User: What surface does the binder cover on this tetratricopeptide repeat protein from Calditrichota?

The target is: MSEMLGNRYFLARQFDKALQYFETALEQAPDNYRIKKRLIICYVYVGQIERALSFFYDIVKVDPFIIINTDPYYDDCPCLDMIPDWESRLNGEASKKEIYETLGMLYLFCERKKSIEYFRKALNETSYKATINSILKRLNALNTMKSHL

The starting minibinder is: MTIEEELDRLSRRLQRSARNPRTYLRVARAMLGSIKRQMRATKDEDEKAELYDNYVFYAGLYLRKRRIYRRLDRANGRPFDYR

A model of the two together, with the target as the first chain:
Amino acid sequence: MSEMLGNRYFLARQFDKALQYFETALEQAPDNYRIKKRLIICYVYVGQIERALSFFYDIVKVDPFIIINTDPYYDDCPCLDMIPDWESRLNGEASKKEIYETLGMLYLFCERKKSIEYFRKALNETSYKATINSILKRLNALNTMKSHL
Amino acid sequence: MTIEEELDRLSRRLQRSARNPRTYLRVARAMLGSIKRQMRATKDEDEKAELYDNYVFYAGLYLRKRRIYRRLDRANGRPFDYR
Repeated sequence: MSEMLGNRYFLARQFDKALQYFETALEQAPDNYRIKKRLIICYVYVGQIERALSFFYDIVKVDPFIIINTDPYYDDCPCLDMIPDWESRLNGEASKKEIYETLGMLYLFCERKKSIEYFRKALNETSYKATINSILKRLNALNTMKSHL
Repeated sequence: MTIEEELDRLSRRLQRSARNPRTYLRVARAMLGSIKRQMRATKDEDEKAELYDNYVFYAGLYLRKRRIYRRLDRANGRPFDYR
């Protein structure tokens, strides 16, 4: 029931409520990657970027295609809503650490090449260099193995 | 036209599109979009729950048809255009 209520609030863009239900559901099913995937978005919305990156890395270690294969109609990817807002911050803030980390995560839901680009930029400022290097290694390996027509 | 009337019309169109996967998927996407817009607009928690039940049903139909269409495209050597 907690996952269902989390999904309901997520679709309604009430990410603060969705977060609470998803955390409860994850306690009951710790390896539920559907929940972890939506939690990334919820944590970004509420500004908990470290938690978002932790769940993002958990998924990318297992299978980055869980995020890459996002269906914008079913998974309700928020890329159109959130990415422009985060990009607009690039010109106004002295520290771009969290902006680059966040855009790296969000872009994997819709454009893999931009995800890699922003994670590379994050390396210059991040406190999570080992994590981001590991993410980039995995994402770059996919680029050499697949092309889309 | 009310949103209930819009969803009813789209549901009938979906039924008529059963043999055309491209049209079926397009109509199903429109239905999912309409339901989500209403979920975001409503202040009534009971209405939101009813809309979510509709979303789950039509999302299931969408996913089943998408899976079939992807499989047919791969068997024919075509790149898949639907995510």

Advisor: Its second and third helices cover two neighboring patches. One runs from target Met4 to Gln14, around Arg8 and Leu11. The other includes target Tyr73 and Tyr74, flanked by acidic Asp71 and Asp76. All structures and outcomes here are computed from models of the interface, not measured.

User: With the starting binder as the baseline, what does changing alanine 59 to valine do?

Advisor: The modelled interface deteriorates sharply. Ala59, in the third helix, rests against target Tyr74, whereas the mutant has no reliable placement on the target. Valine is branched and less suited to helices, so it may crowd the ring or strain the helix.

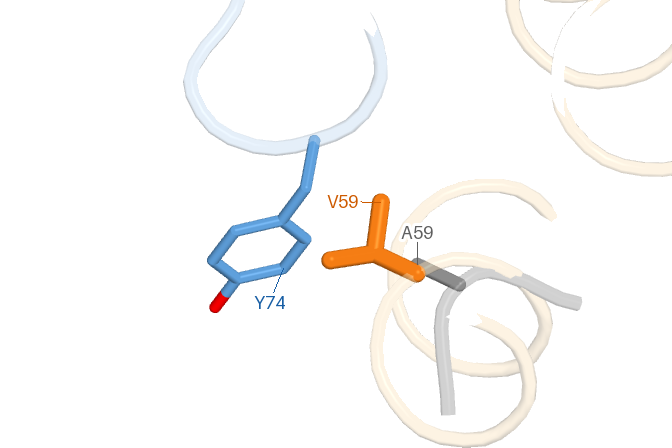
Alanine 59 to valine, overlaid on the baseline near target Tyr74, with the old side chain gray, the new orange and the target blue. Throughout, dashed lines are the polar contacts of just the one model drawn; a bond that most other predictions lack is treated as absent in the text.

User: What about arginine 40 to serine, lysine 48 to arginine and leucine 63 to proline?

Advisor: Predicted affinity decreases greatly, and docking becomes uncertain. Binder Arg40 hydrogen-bonds to the target's Leu11 backbone and forms a salt bridge with Asp76. Binder Lys48 meets target Ala12 and Gln14, and binder Leu63 meets target Tyr74. Serine lacks arginine's reach and proline disrupts helices, so either could contribute.

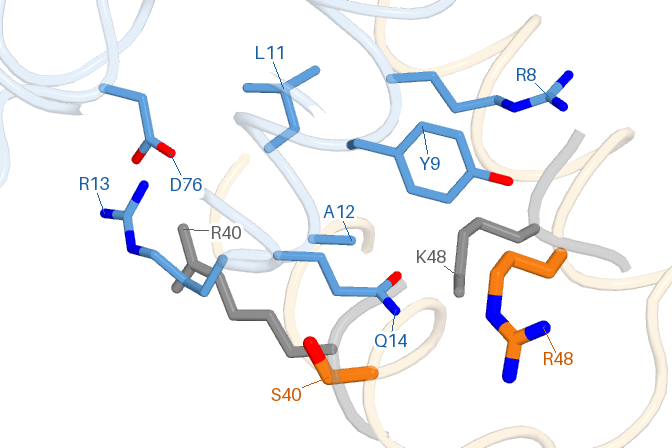
Arginine 40 to serine and lysine 48 to arginine, overlaid near target Ala12, Gln14 and Asp76.

User: And methionine 39 to glycine, leucine 63 to isoleucine and arginine 66 to lysine?

Advisor: This mutant underperforms badly in silico, with no dependable pose. Glycine removes the side chain that lies against target Arg8 and Leu11. The milder changes may also disturb packing on target Tyr74 and binder Arg66's salt bridge with target Asp71.

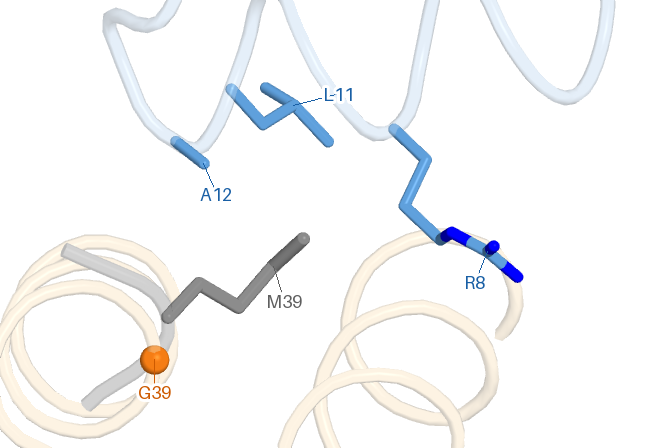
Methionine 39 to glycine, overlaid near target Arg8, Leu11 and Ala12.

User: How do glutamine 15 to arginine and alanine 49 to glutamate fare?

Advisor: The modelled interface improves, and this mutant becomes the baseline. Position 15, in the first helix, has no steady target contact either way. Glu49 touches target Arg8, as alanine did. Opposite charges may help, but no salt bridge appears, and neither change is tested alone.

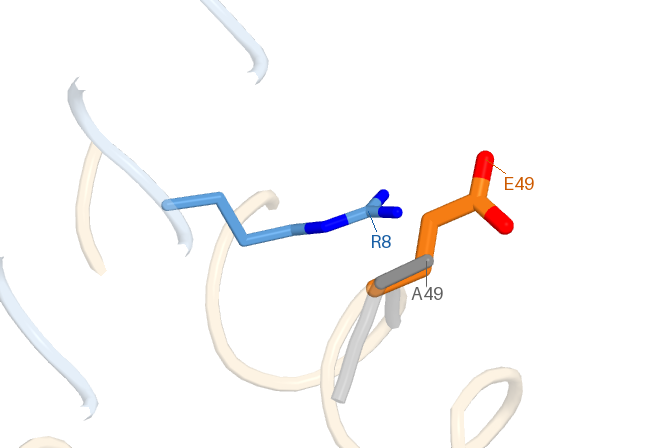
Alanine 49 to glutamate beside target Arg8.

User: What follows from methionine 39 to tyrosine with tyrosine 52 to glutamate?

Advisor: The pair is predicted to be very damaging. Binder Tyr52 spreads across target Met4, Asn7, Arg8 and Leu11, while the mutant finds no convincing fit. Glutamate probably cannot replace that broad ring, and a rigid tyrosine may not fit where methionine bends.

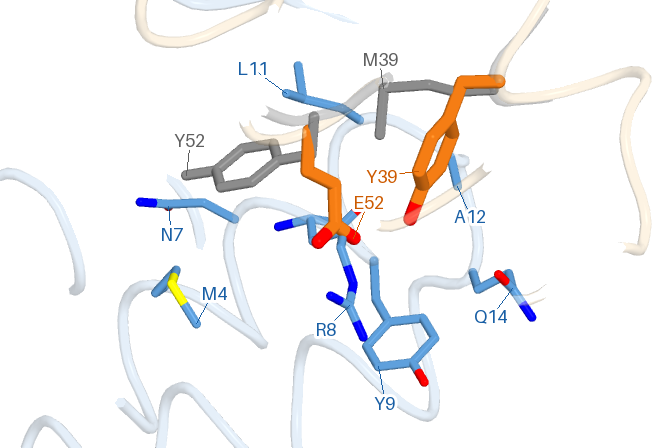
Tyrosine 52 to glutamate and methionine 39 to tyrosine, overlaid near target Met4, Arg8 and Leu11.

User: Take lysine 36 to arginine, arginine 40 to glutamine and tyrosine 52 to arginine.

Advisor: That is computed to be highly unfavorable, leaving the complex ill-defined. Binder Lys36 and Arg40 both pair with target Asp76, and glutamine gives up one of those charges. Arg52 could also be repelled by target Arg8.

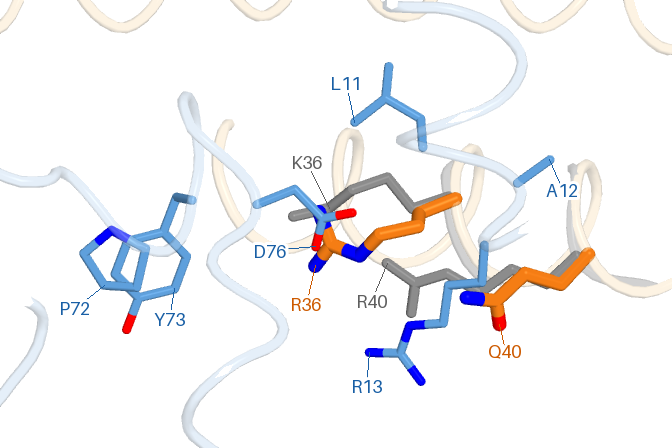
Arginine 40 to glutamine and lysine 36 to arginine, overlaid near target Leu11, Tyr73 and Asp76.

User: What about glutamate 45 to aspartate and tyrosine 52 to serine?

Advisor: Predicted affinity decreases steeply, and no clear pose emerges. Both side chains shrink: aspartate may miss Glu45's hydrogen bond to target Tyr9, and serine would leave much of the patch around target Leu11 uncovered.

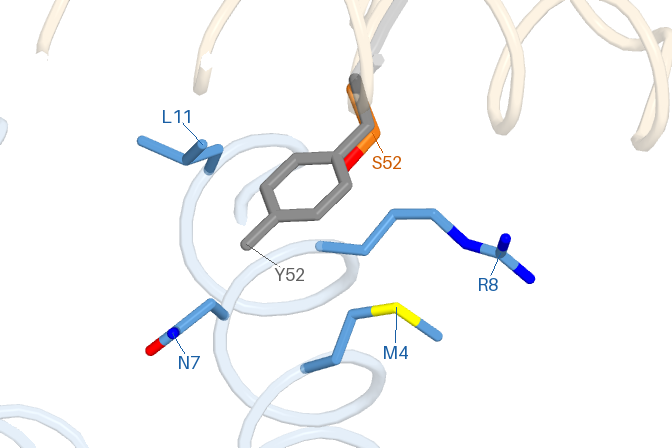
Tyrosine 52 to serine, overlaid near target Met4, Asn7, Arg8 and Leu11.

User: And proline 21 to arginine?

Advisor: It underperforms the baseline in silico. Neither residue at this second-helix position holds a target contact, so contacts do not explain it. Proline might help define the start of the helix.

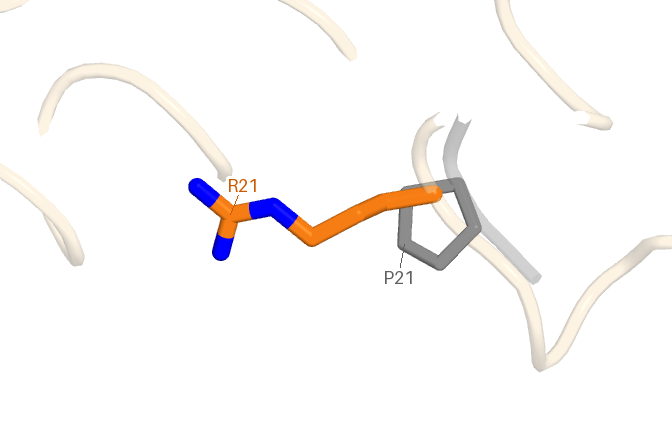
Proline 21 to arginine, with no target residue close enough to draw.

User: How about leucine 32 to phenylalanine, arginine 40 to tyrosine and glutamate 49 to arginine?

Advisor: The modelled interface deteriorates severely, and the binder's position is unresolved. Leu32 only grazes target Tyr73. More likely culprits are the lost charge opposite target Asp76 and the new positive charge beside target Arg8.

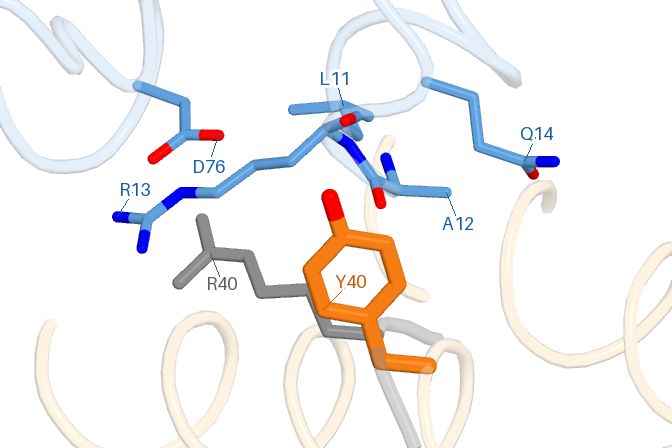
Arginine 40 to tyrosine, overlaid near target Leu11, Arg13 and Asp76.

User: What happens with arginine 29 to tyrosine and lysine 36 to arginine?

Advisor: Together they are computed to be strongly unfavorable, without a trustworthy pose. Binder Arg29 leans on target Tyr73, while Lys36 hydrogen-bonds to that target residue's backbone and pairs with Asp76. Arginine keeps lysine's charge, but its wider tip may fit poorly, or the new ring may be responsible.

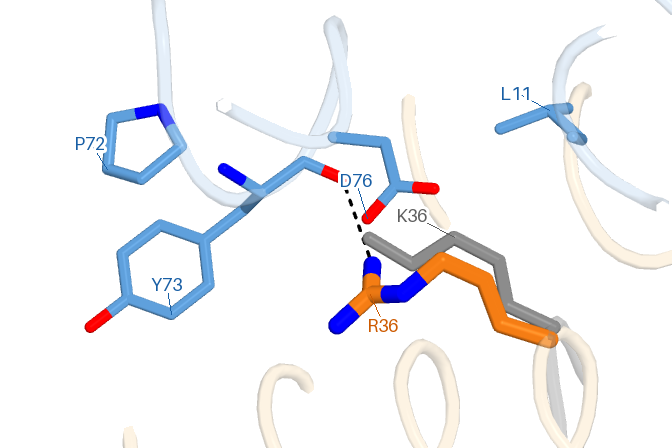
Lysine 36 to arginine near target Leu11, Pro72, Tyr73 and Asp76.

User: And arginine 40 to glutamine with glutamate 45 to asparagine?

Advisor: Predicted affinity decreases heavily, and the placement is doubtful. These neutral amides can hydrogen-bond, but Gln40 cannot form the salt bridge with target Asp76, and Asn45 may fall short of target Tyr9.

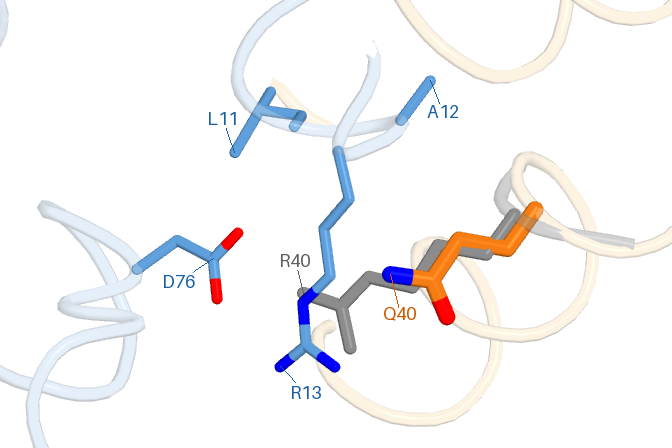
Arginine 40 to glutamine, overlaid near target Leu11, Arg13 and Asp76.

User: What does lysine 65 to arginine do?

Advisor: The modelled interface deteriorates. Neither side chain steadily touches the target, yet binder Tyr62, one helical turn away, loses its hydrogen bond and packing with target Asp71. That suggests an indirect effect.

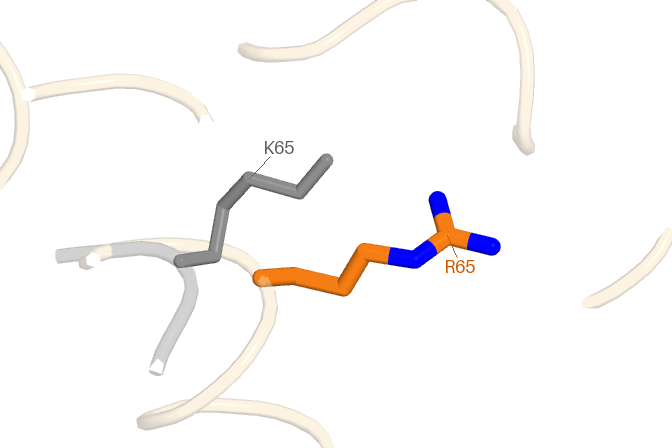
Lysine 65 to arginine, with no target residue within drawing range.

User: How do methionine 39 to glutamine and leucine 63 to serine compare?

Advisor: They are predicted to be severely damaging, with no settled binding mode. Both put polar groups where nonpolar side chains meet the target, at Arg8 and Leu11 for the first and Tyr74 for the second, probably weakening the packing on both patches.

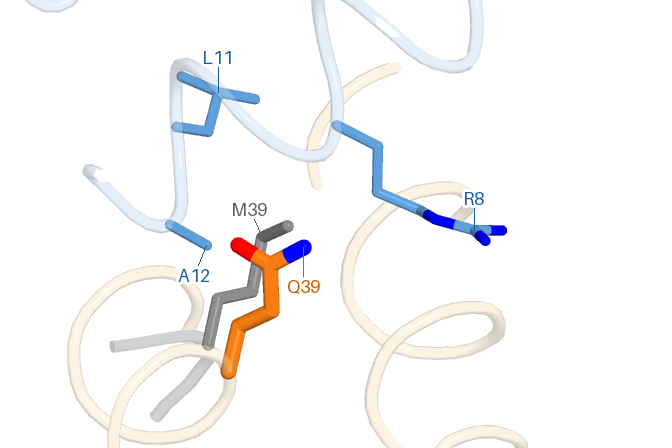
Methionine 39 to glutamine, overlaid near target Arg8, Leu11 and Ala12.

User: Consider arginine 40 to glutamine, tyrosine 52 to alanine and tyrosine 55 to phenylalanine.

Advisor: The mutant underperforms by a wide margin in silico and cannot be placed reliably. Besides losing Arg40's charge and Tyr52's ring, it lacks the Tyr55 hydroxyl that bonds to the target backbone at Tyr73 and Tyr74. Their separate costs are unknown.

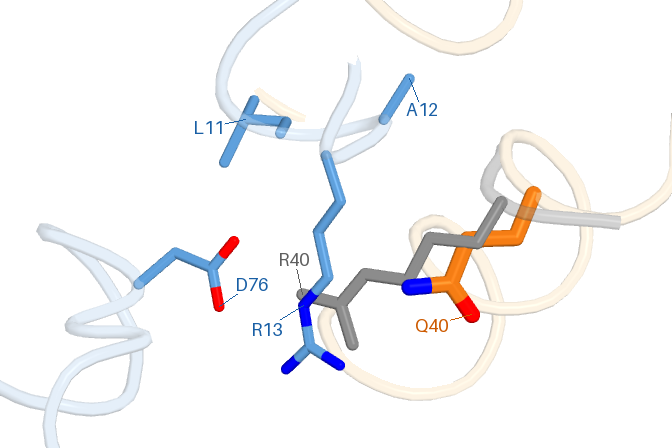
Arginine 40 to glutamine, overlaid near target Leu11, Ala12 and Asp76.

User: What of arginine 40 to tyrosine, glutamate 45 to lysine and tyrosine 62 to leucine?

Advisor: Predicted affinity decreases drastically, with the pose again uncertain. Tyr40 offers target Asp76 no charge, Lys45 reverses the charge beside target Tyr9, and Leu62 cannot keep tyrosine's hydrogen bond to target Asp71.

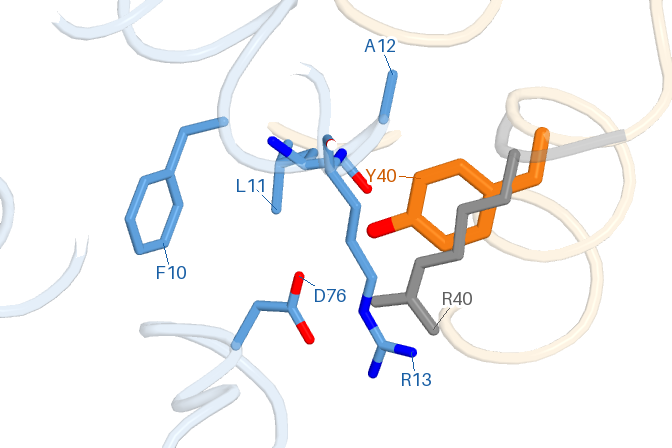
Arginine 40 to tyrosine, overlaid near target Phe10, Leu11 and Asp76.

User: And arginine 12 to glutamate, serine 17 to arginine and glutamine 38 to methionine?

Advisor: This is computed to be very unfavorable, and no credible pose remains. None of these binder positions steadily contacts the target in the baseline, so the cause is unclear, though it might involve the binder's own fold.

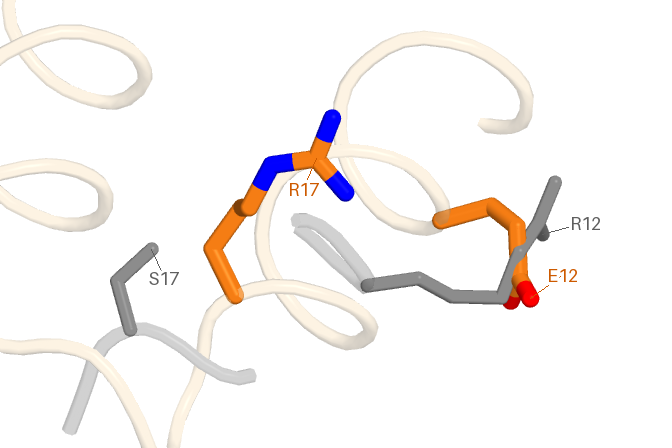
Arginine 12 to glutamate and serine 17 to arginine, with no target residue near enough to show.

User: What about glutamine 38 to lysine, lysine 48 to leucine and lysine 65 to arginine?

Advisor: The combination is predicted to be advantageous and becomes the baseline. Leu48 gives up lysine's hydrogen bond to target Gln14, keeps the contact with Ala12, and adds packing against Arg8 and Tyr9. Binder Met39 now reaches target Ala12, and binder Glu45 forms a salt bridge with target Lys17, although binder Tyr62 stops packing against target Asp71.

Positions 38 and 65 make no steady target contact, and Arg65 alone is unfavorable in the earlier model. Leucine's nonpolar fit is therefore a plausible explanation, but it is not isolated.

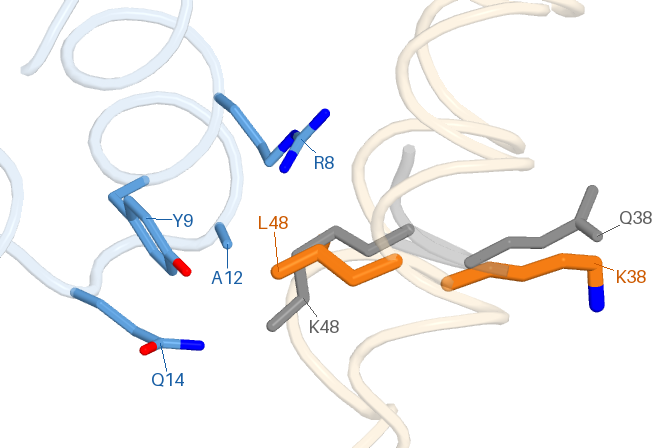
Lysine 48 to leucine and glutamine 38 to lysine near target Arg8, Tyr9, Ala12 and Gln14.

User: And alanine 28 to aspartate?

Advisor: Predicted affinity increases, so this change is kept too. Position 28, in the second helix, has no steady target contact before or after. However, binder Lys36 gains a hydrogen bond to the target's Pro72 backbone, and binder Tyr62 gains packing against target Asp71 and Tyr74. Aspartate may subtly adjust how the helices sit.

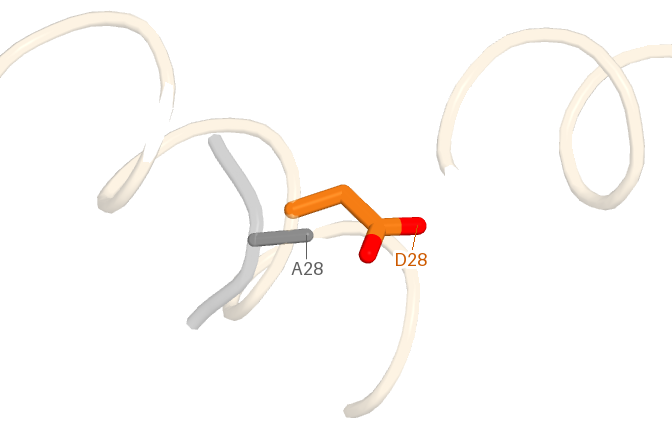
Alanine 28 to aspartate, with no target residue close enough to draw.

User: Which design comes out best?

Advisor: That latest mutant, carrying Arg15, Asp28, Lys38, Leu48, Glu49 and Arg65. It far outperforms the start in silico, with a confidently modelled interface.

Its sequence is: MTIEEELDRLSRRLRRSARNPRTYLRVDRAMLGSIKRKMRATKDEDELEELYDNYVFYAGLYLRRRRIYRRLDRANGRPFDYR

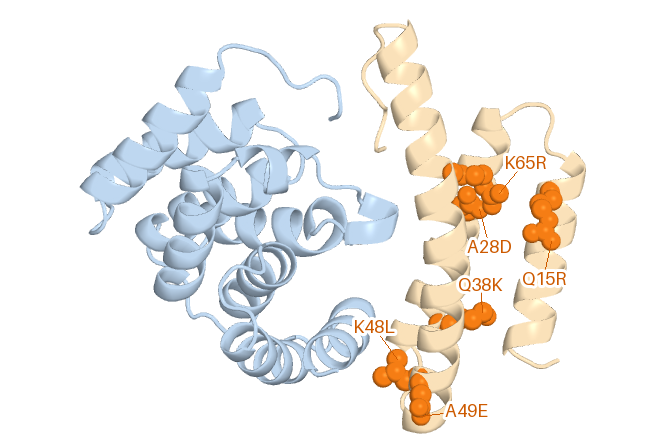
The final complex, with the target pale blue, the binder pale orange and changed side chains as orange spheres.

User: So what does this target want from a binder?

Advisor: On the patch around target Arg8, Leu11 and Ala12, the predictions favor nonpolar packing from binder Met39 and Leu48 and a broad ring at Tyr52. At its edge they favor binder Glu45 and Glu49, near target Lys17 and Arg8.

On the other patch, they favor positive binder Lys36 and Arg40 facing target Asp76, and binder Arg66 facing target Asp71. Binder Tyr55 and Tyr62 supply both rings and hydrogen bonds, while small Ala59 and nonpolar Leu63 fit against target Tyr74.

The models argue against valine at binder position 59 and arginine at 21. They also discourage removing the charge at 40, losing the ring at 52, or making 39 and 63 polar, though that evidence comes from combined changes. Even positions without target contacts can shift predicted affinity in either direction.